Interviewer: The target is the Immunity MXAN-0049 protein domain-containing protein from Pseudomonadota.

Target sequence: MQVSEIDRDFEFSHYAKGVWSSDHTHKSAFELDAWNPVFNLVFDADGRVDASTVRQYSKHWLVITVKELVPLDVIGVLSQNPRLMPAVNVRLKDAFQRVAPGAAQFIEVDQTWAEYQDCPVPGGPFYLTNLLVSQDSWDPDAMEINKMKRRDGSSMELVEGAKRAVRQSALTSNPIWRESRTGHVLCTDVMKEALQAAGCRGWCFRPVTVTER

Starting minibinder: SEEARELIERLRSYNLRYIDEVLEMAQDIIEEYGDEDPEVIRAVVRDRFYSVIIDRNDDLDDDDKEEIIELLAELVLAVIENGDYDLYEYLID

In silico complex, binder last:
């Protein structure tokens, strides 16, 4: 079984970068940094967000500022809450739900704007993706993980170098999960193939070694 | 700042594929981790960019790739230290 890390594809992240703004321009995004609605989401004990709480921020726009707008499958979000994946279109959401039912919460983005094109972002609606599955899967004997202490006293773990490996014993029936140590998003070949078949411009998939542990 | 401009010029001198996108990701780090200790920020830069730099720039040798990652870390730290949490003025320039 092959495992891959899901990450932003740089060829499309340039066209898909969005910021939360109080109007249709990226310039107003700075005014919202302390009160970024996606950054300040409240998560319950199961890691879910209340949809009614998300609607409190519906007056803000996800603004894309690119000169050449292409059809988008994925929108990267600057200053996004680190517990969320990027926003996805309906085809990706449906593929995700088909292969991994219940693994993620999808939060509709009410308002998008393509600043240079002066219109809503085509290809919507788009959904912020709250992945609910977490697994301790890294193999620390086959890679280097740095443990760091944040200023608030909490710990975080970060990968050092190019070696990325998961333990075979950590694999479950879950086709996608957030790595519990470092927060990286990992998936099986079944999920990768489903997302690629739906169209996933803006994501890339980097192979990860599966050790015999 | 003058240090940030110098570091961006050094980064641009490597003629990297997708340099503007790399700088936009550096901005994400500034906004997310700007209040953290420098050692944490360096580790985050390395966590996010190592495989990207290695995978996307095959025509650079390994020493250059390591230097680029260090320059990115220095750039992020310089912008934060200077109190200017915005790389957008340097993008596409």
């Amino acid at each position: 079984m092959q495992v891959s890390e899901i990450d932003r594809d740089f060829e499309f992240s340039h066209y898909a970068k969005g910021v939360w703004s109080s109007d249709h321009t990226h310039k107003s995004a700075f005014e919202l940094d302390a009160w970024n609605p996606v950054f300040n989401l409240v998560f319950d004990a199961d890691g879910r967000v209340d949809a009614s709480t998300v609607r409190q921020y519906s007056k803000h726009w996800l603004v894309i500022t690119v000169k050449e707008l292409v059809p988008l499958d994925v929108i990267g979000v600057l200053s996004q809450n680190p517990r969320l994946m990027p926003a996805v279109n309906v085809r990706l959401k449906d593929a995700f739900q088909r292969v991994a039912p219940g693994a993620a919460q999808f939060i509709e983005v009410d308002q998008t704007w393509a600043e240079y094109q002066d219109c809503p972002v085509p290809g919507g609606p788009f959904y912020l993706t709250n992945l609910l599955v977490s697994q301790d899967s890294w193999d620390p004997d086959a890679m280097e993980i740095n443990k760091m202490k944040r200023r608030d006293g909490s710990s975080m773990e970060l990968v050092e170098g190019a070696k990325r490996a998961v333990r075979q014993s950590a694999l479950t029936s879950n086709p996608i999960w957030r790595e519990s140590r470092t927060g990286h998003v990992l998936c099986t070949d079944v999920m990768k193939e489903a997302l690629q078949a739906a169209g996933c411009r803006g994501w890339c998939f980097r192979p990860v070694t599966v050790t015999e542990r | 700042s003058e240090e940030a401009r110098e570091l961006i010029e050094r980064l641009r001198s490597y003629n990297l594929r997708y340099i503007d996108e790399v700088l936009e990701m550096a901005q994400d780090i500034i906004e997310e981790y700007g209040d953290e200790d420098p050692e944490v920020i360096r580790a985050v830069v390395r966590d996010r960019f190592y495989s990207v730099i290695i995978d996307r720039n095959d025509d650079l040798d390994d020493d250059d790739k390591e230097e680029i990652i260090e320059l990115l870390a220095e750039l992020v730290l310089a912008v934060i230290e200077n109190g200017d949490y915005d790389l957008y003025e340097y993008l596409i320039d």

Designer: Every structure and outcome here is a computed prediction, untested by experiment.

Interviewer: In the first trial, do the swaps Y18E, E24R and V40L hurt binding?

Designer: Yes, predicted binding suffers, so the starting design remains the current lead. Binder Leu40 reaches beyond target Met148 to Arg150 and Met156, but binder Glu18 loses the tyrosine's contact with target Glu11. Binder Arg24 also puts a positive charge beside target Lys17. Mismatched charges may outweigh the added packing.

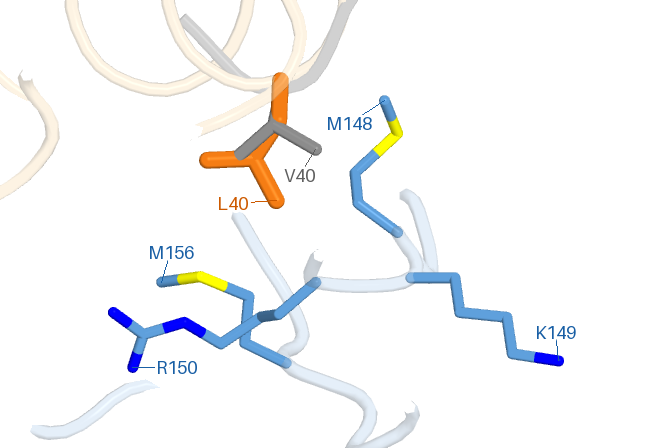
V40L beside target Met148, Arg150 and Met156, with the old side chain gray, the new one orange and target residues blue. Only one of the repeated predictions is pictured each time, with dashes for its possible hydrogen bonds; the discussion ignores those that don't recur across predictions.

Interviewer: Would E21G with E36D be a step backward?

Designer: No, the prediction is more like standing still, and neither is kept. The binder's shorter Asp36 preserves the salt bridge to target Arg150 and the hydrogen bond to the Arg151 backbone. Binder Gly21 gives up most of the contact with target Phe10.

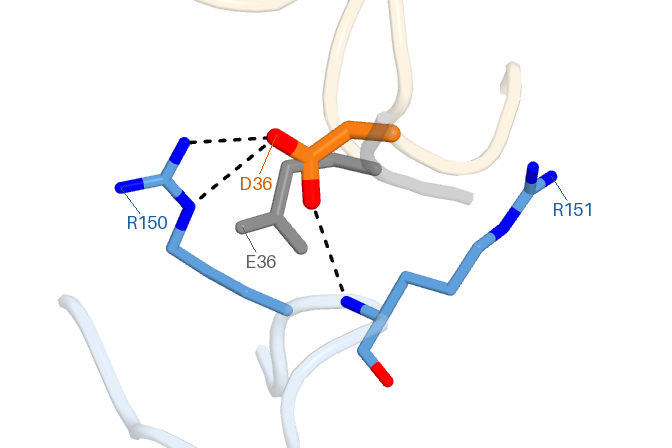
E36D with target Arg150 and Arg151.

Interviewer: Would E21G with S51G count as affinity-maturing?

Designer: Yes, predicted affinity matures, and this becomes the current lead. The binder's helices now only graze target Phe10 at position 21 and target Arg206 at position 51, while binder Tyr85 gains contact with target Phe30. These contacts don't clearly explain the improvement.

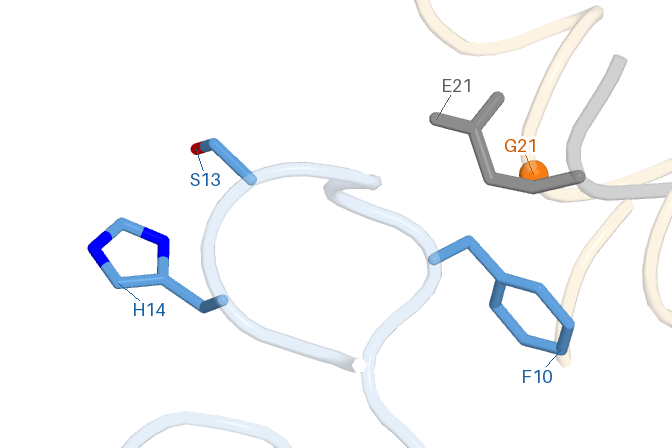
E21G near target Phe10, Ser13 and His14.

Interviewer: Do E36I and D47E hurt binding?

Designer: Yes, modelled binding falls sharply, and both are dropped. Binder Ile36 loses the salt bridge and packing with target Arg150, along with the hydrogen bond to Arg151. Binder Glu47 still holds the target's Val159 backbone but loses hydrogen bonds to Arg164 and His184, and the binder shifts. Letting go of the target's Arg150 region may be costly.

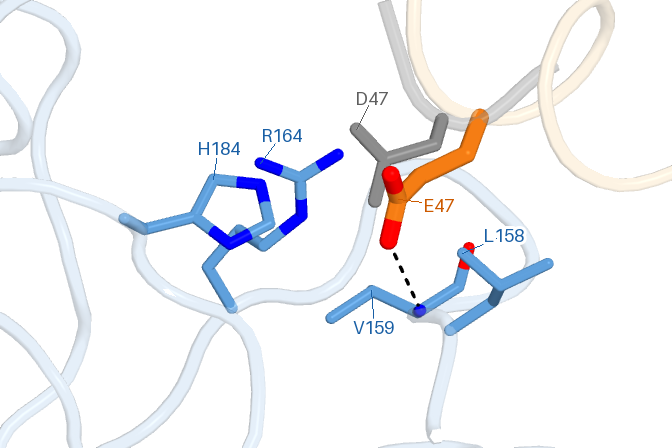
D47E among target Leu158, Val159, Arg164 and His184.

Interviewer: Would G21W with D37W set the binder back?

Designer: Yes, predicted binding worsens, so the current lead stays. Binder Trp21 rests against target Arg8 and Phe10, while binder Trp37 trades a salt bridge with target Arg151 for packing. The lost charge pair or the added bulk could be responsible.

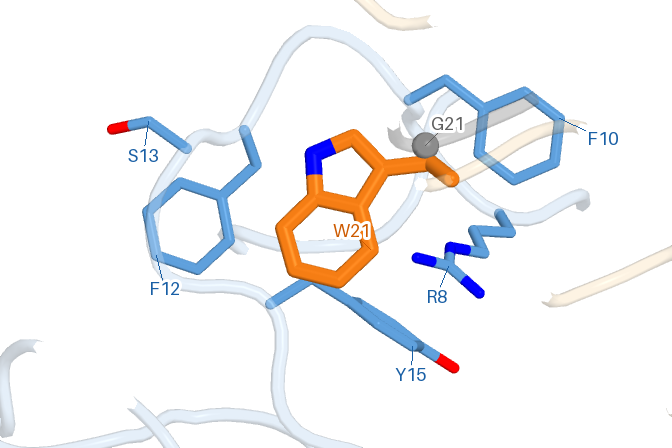
G21W near target Arg8, Phe10 and Phe12.

Interviewer: Do E32S and D47E mature affinity?

Designer: No, computed affinity stays flat, and neither is kept. Binder position 32 hardly meets the target either way, and binder Glu47 retains hydrogen bonds with target Val159 and Arg164. Since D47E is tolerated here, E36I looks the likelier cause of the earlier large drop.

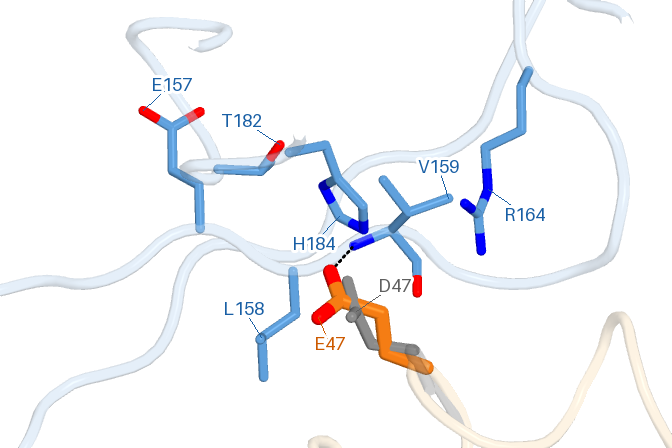
D47E with target Leu158, Val159, Arg164 and His184.

Interviewer: Does binding suffer with E31R and E36R?

Designer: Yes, the predicted loss is large, and both are discarded. Binder Arg31 finds target Ser79 but forfeits a salt bridge to Lys17. Binder Arg36 sits against target Arg150, replacing attraction with like charges. This positive surface probably disfavors such reversals.

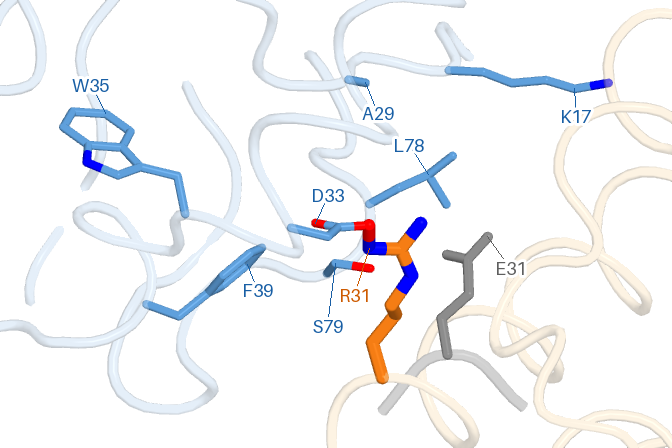
E31R near target Lys17, Leu78 and Ser79.

Interviewer: Would Y18I with R46P be a step backward?

Designer: Yes, binding is expected to weaken, so neither stays. Binder Ile18 still touches target Phe10, but binder Pro46 loses the salt bridge to target Glu160. Proline also lacks the backbone hydrogen that a helix uses for bonding, so it may disturb the binder's third helix.

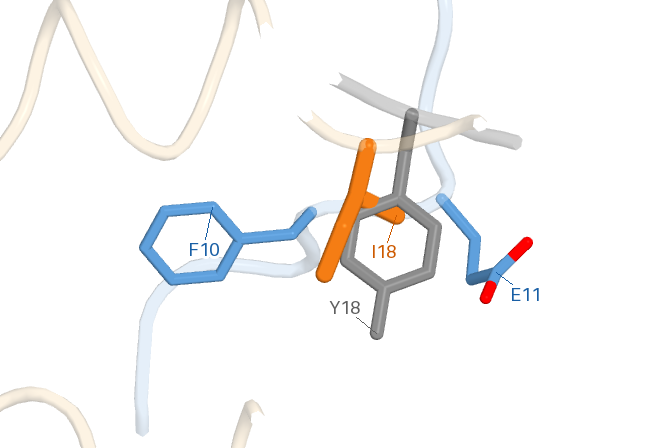
Y18I beside target Phe10 and Glu11.

Interviewer: Would E36K, D47W and G83V together be affinity-maturing?

Designer: No, predicted affinity erodes severely, and the current lead stands. No reliable bound arrangement emerges, so explanations are tentative. Binder Lys36 could repel target Arg150, and binder Trp47 could crowd the site around target Val159. Binder Gly83 has no consistent contact to lose.

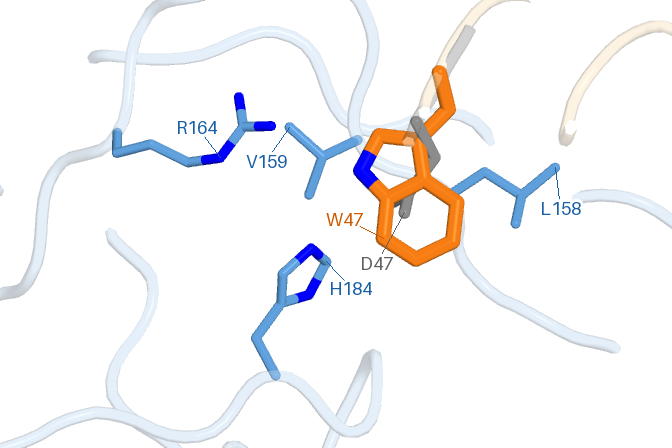
D47W with target Leu158, Val159, Arg164 and His184.

Interviewer: Do V52T and G83H hurt binding?

Designer: Yes, modelled binding weakens, and both are dropped. Binder Thr52 meets target Phe10 just as valine does, and binder loop position 83 still makes no lasting contact. A polar hydroxyl may suit the aromatic ring less well, but the contacts don't settle it.

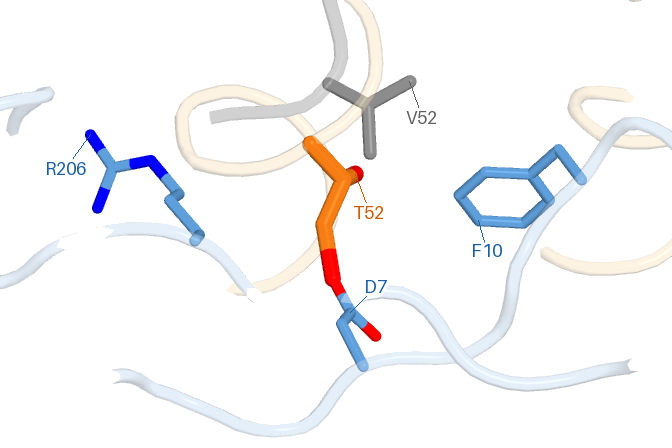
V52T near target Asp7, Phe10 and Arg206.

Interviewer: Is M25D with D28E a backward step?

Designer: No, predicted binding holds level, and the current lead is unchanged. In the binder's second helix, Asp25 adds salt bridges to target Arg8 and Lys17. Binder Glu28 keeps its bridge to target Lys17 but loses Arg8 and Leu78, so gains and losses may cancel.

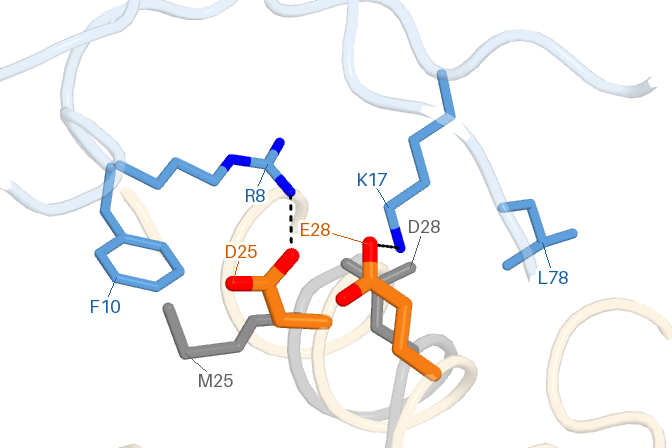
M25D and D28E with target Arg8, Phe10, Lys17 and Leu78.

Interviewer: Would E39Q with D47N mature affinity?

Designer: No, computed affinity erodes, and neither is kept. Binder Gln39 still lies against target Met148. Binder Asn47 holds target Val159 but loses hydrogen bonds to Arg164 and His184. Both swaps remove negative charge, which might matter near the target's arginines, though their effects can't be separated.

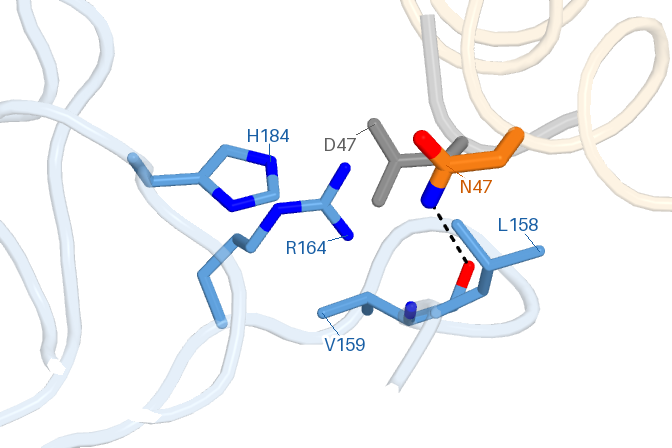
D47N among target Leu158, Val159, Arg164 and His184.

Interviewer: Do M25E and D47S hurt binding?

Designer: No, they are predicted to help, and this becomes the current lead. Binder Glu25 keeps methionine's packing against target Arg8 and Phe10 while adding salt bridges to Arg8 and Lys17. Binder Ser47 holds the target's Val159 backbone but releases Arg164 and His184. The binder shifts, and its Arg46 leaves target Glu160. The new charge pairs plausibly outweigh these losses, though neither swap is tested alone.

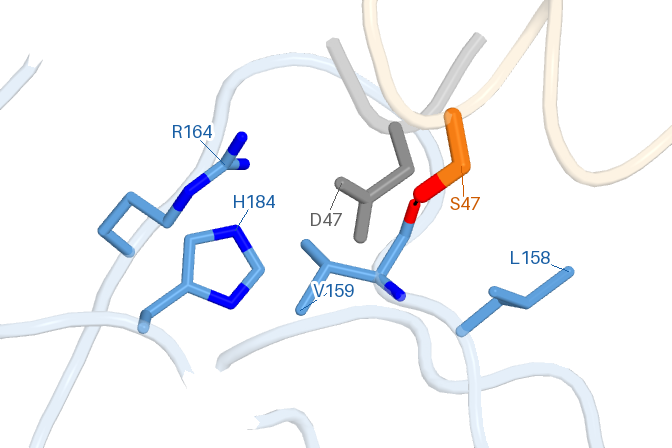
D47S among target Leu158, Val159, Arg164 and His184.

Interviewer: Would R17Y, D28M and R48L be a step backward?

Designer: Yes, a long one in the predictions, and all are discarded. The binder can't be placed with confidence. In the current lead, its Asp28 pairs with target Lys17 and its Arg48 with target Asp7, while its Arg17 only brushes target Glu11. Removing those salt bridges is a plausible cause.

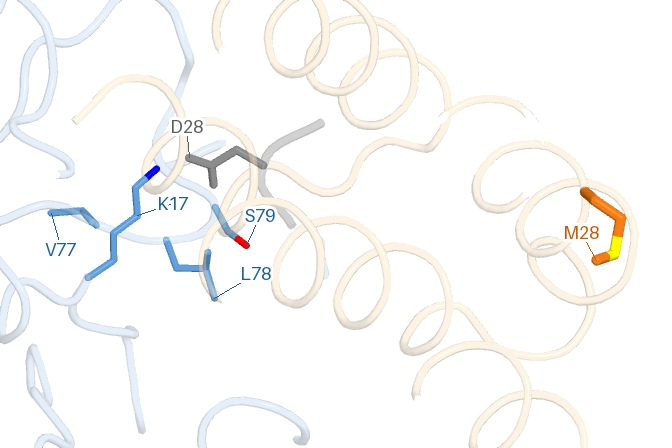
D28M laid onto the earlier design's pose, near target Lys17, Leu78 and Ser79.

Interviewer: Is E24D with Y88E affinity-maturing?

Designer: No, predicted affinity stays flat, so neither carries forward. Binder Asp24 bridges to target Lys17 as well as Arg8, but binder Glu25 loses its own bridge to that lysine. Binder Glu88 gives up the tyrosine's packing against target Val19 and Leu78, with no evident net cost.

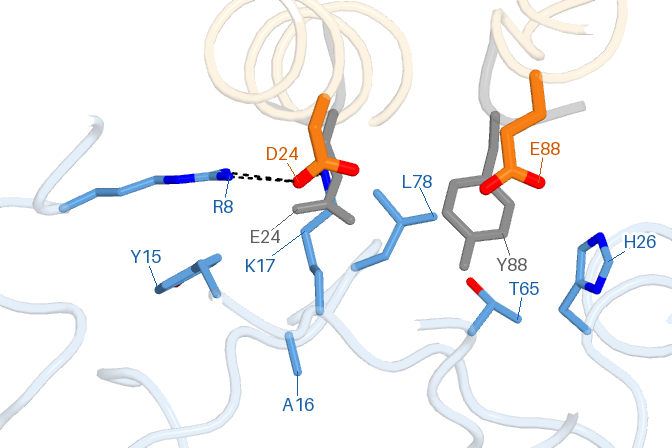
E24D and Y88E with target Arg8, Lys17, His26, Thr65 and Leu78.

Interviewer: Does binding suffer with E36L and R56P?

Designer: No, modelled binding is essentially unchanged, and the current lead stays. Binder Pro56 loses a salt bridge to target Glu11. Binder Leu36 loses one to target Arg150, yet lies against Arg150 and Met156 and hydrogen-bonds through its backbone to Arg151. Packing can apparently stand in for charge here, which the earlier isoleucine doesn't achieve.

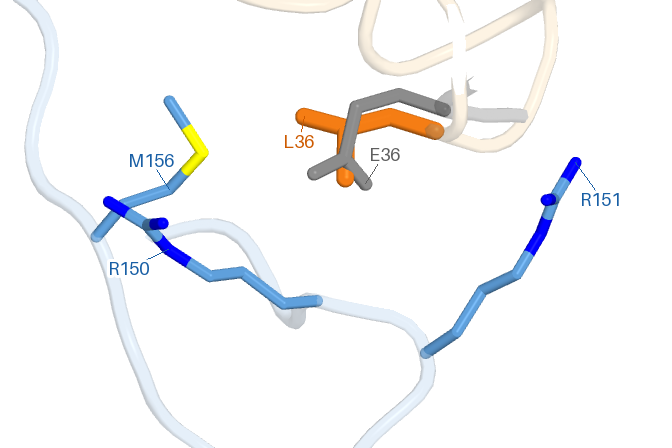
E36L beside target Arg150, Arg151 and Met156.

Interviewer: Would V22E with E25D set the binder back?

Designer: Yes, computed binding worsens, and both are dropped. Binder Asp25 keeps the salt bridges to target Arg8 and Lys17. However, binder Glu22 scarcely reaches target Phe10, and binder Arg48 loses that ring too. Poorer nonpolar cover of the ring is a likely reason.

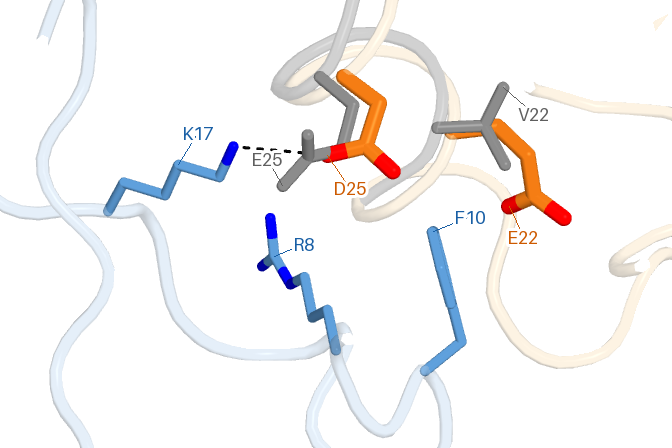
E25D and V22E with target Arg8, Phe10 and Lys17.

Interviewer: Would E31V, Y33F and V44A mature affinity?

Designer: Yes, predicted affinity improves, and all are kept. Binder Val31 trades a hydrogen bond with target Ser79 for nonpolar contact with Phe39. Binder Phe33 stays on target Met156 but leaves Arg150. Binder Ala44 largely withdraws from target Leu158, while binder Val40 gains target Met156. A better hydrophobic fit may explain it, but no single swap can take the credit.

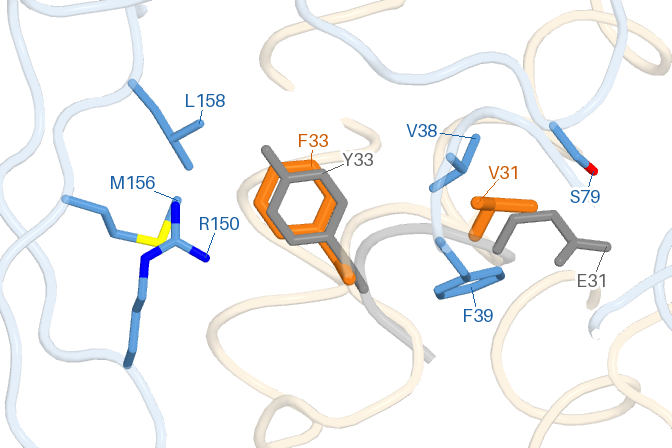
E31V and Y33F near target Phe39, Ser79, Arg150 and Met156.

Interviewer: Which design is best overall?

Designer: That one, carrying E21G, M25E, E31V, Y33F, V44A, D47S and S51G. It is predicted to bind far better than the start, with a confidently modelled interface.

Final sequence: SEEARELIERLRSYNLRYIDGVLEEAQDIIVEFGDEDPEVIRAAVRSRFYGVIIDRNDDLDDDDKEEIIELLAELVLAVIENGDYDLYEYLID

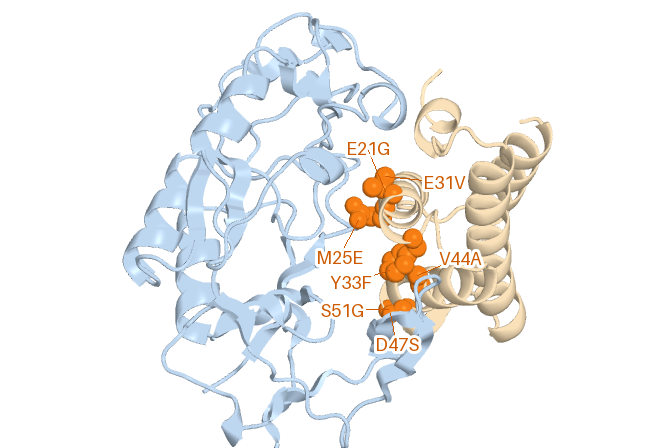
The final complex, with the target pale blue, the binder pale orange and side chains that differ from the start as orange spheres.

Interviewer: What does this target want from a binder?

Designer: The predictions favor acidic residues at binder positions 24, 25 and 28, facing target Arg8 and Lys17. Beside them, binder Tyr18, Val22 and Val52 cover target Phe10, and binder Arg48 pairs with target Asp7. They also favor nonpolar side chains at binder positions 31, 33 and 40, against target Phe39, Met156 and Met148.

Binder position 36 does best with a side chain that stays against target Arg150 without repelling it: glutamate, aspartate or leucine. Position 47 can be as small as serine and still bond to the target's Val159 backbone.

Because the swaps come in groups, the warnings are inferences. The predictions argue against positive charges facing target Lys17 or Arg150, polar replacements for the binder's valines around target Phe10, proline at binder position 46, and stripping the charges from binder Asp28 and Arg48 together.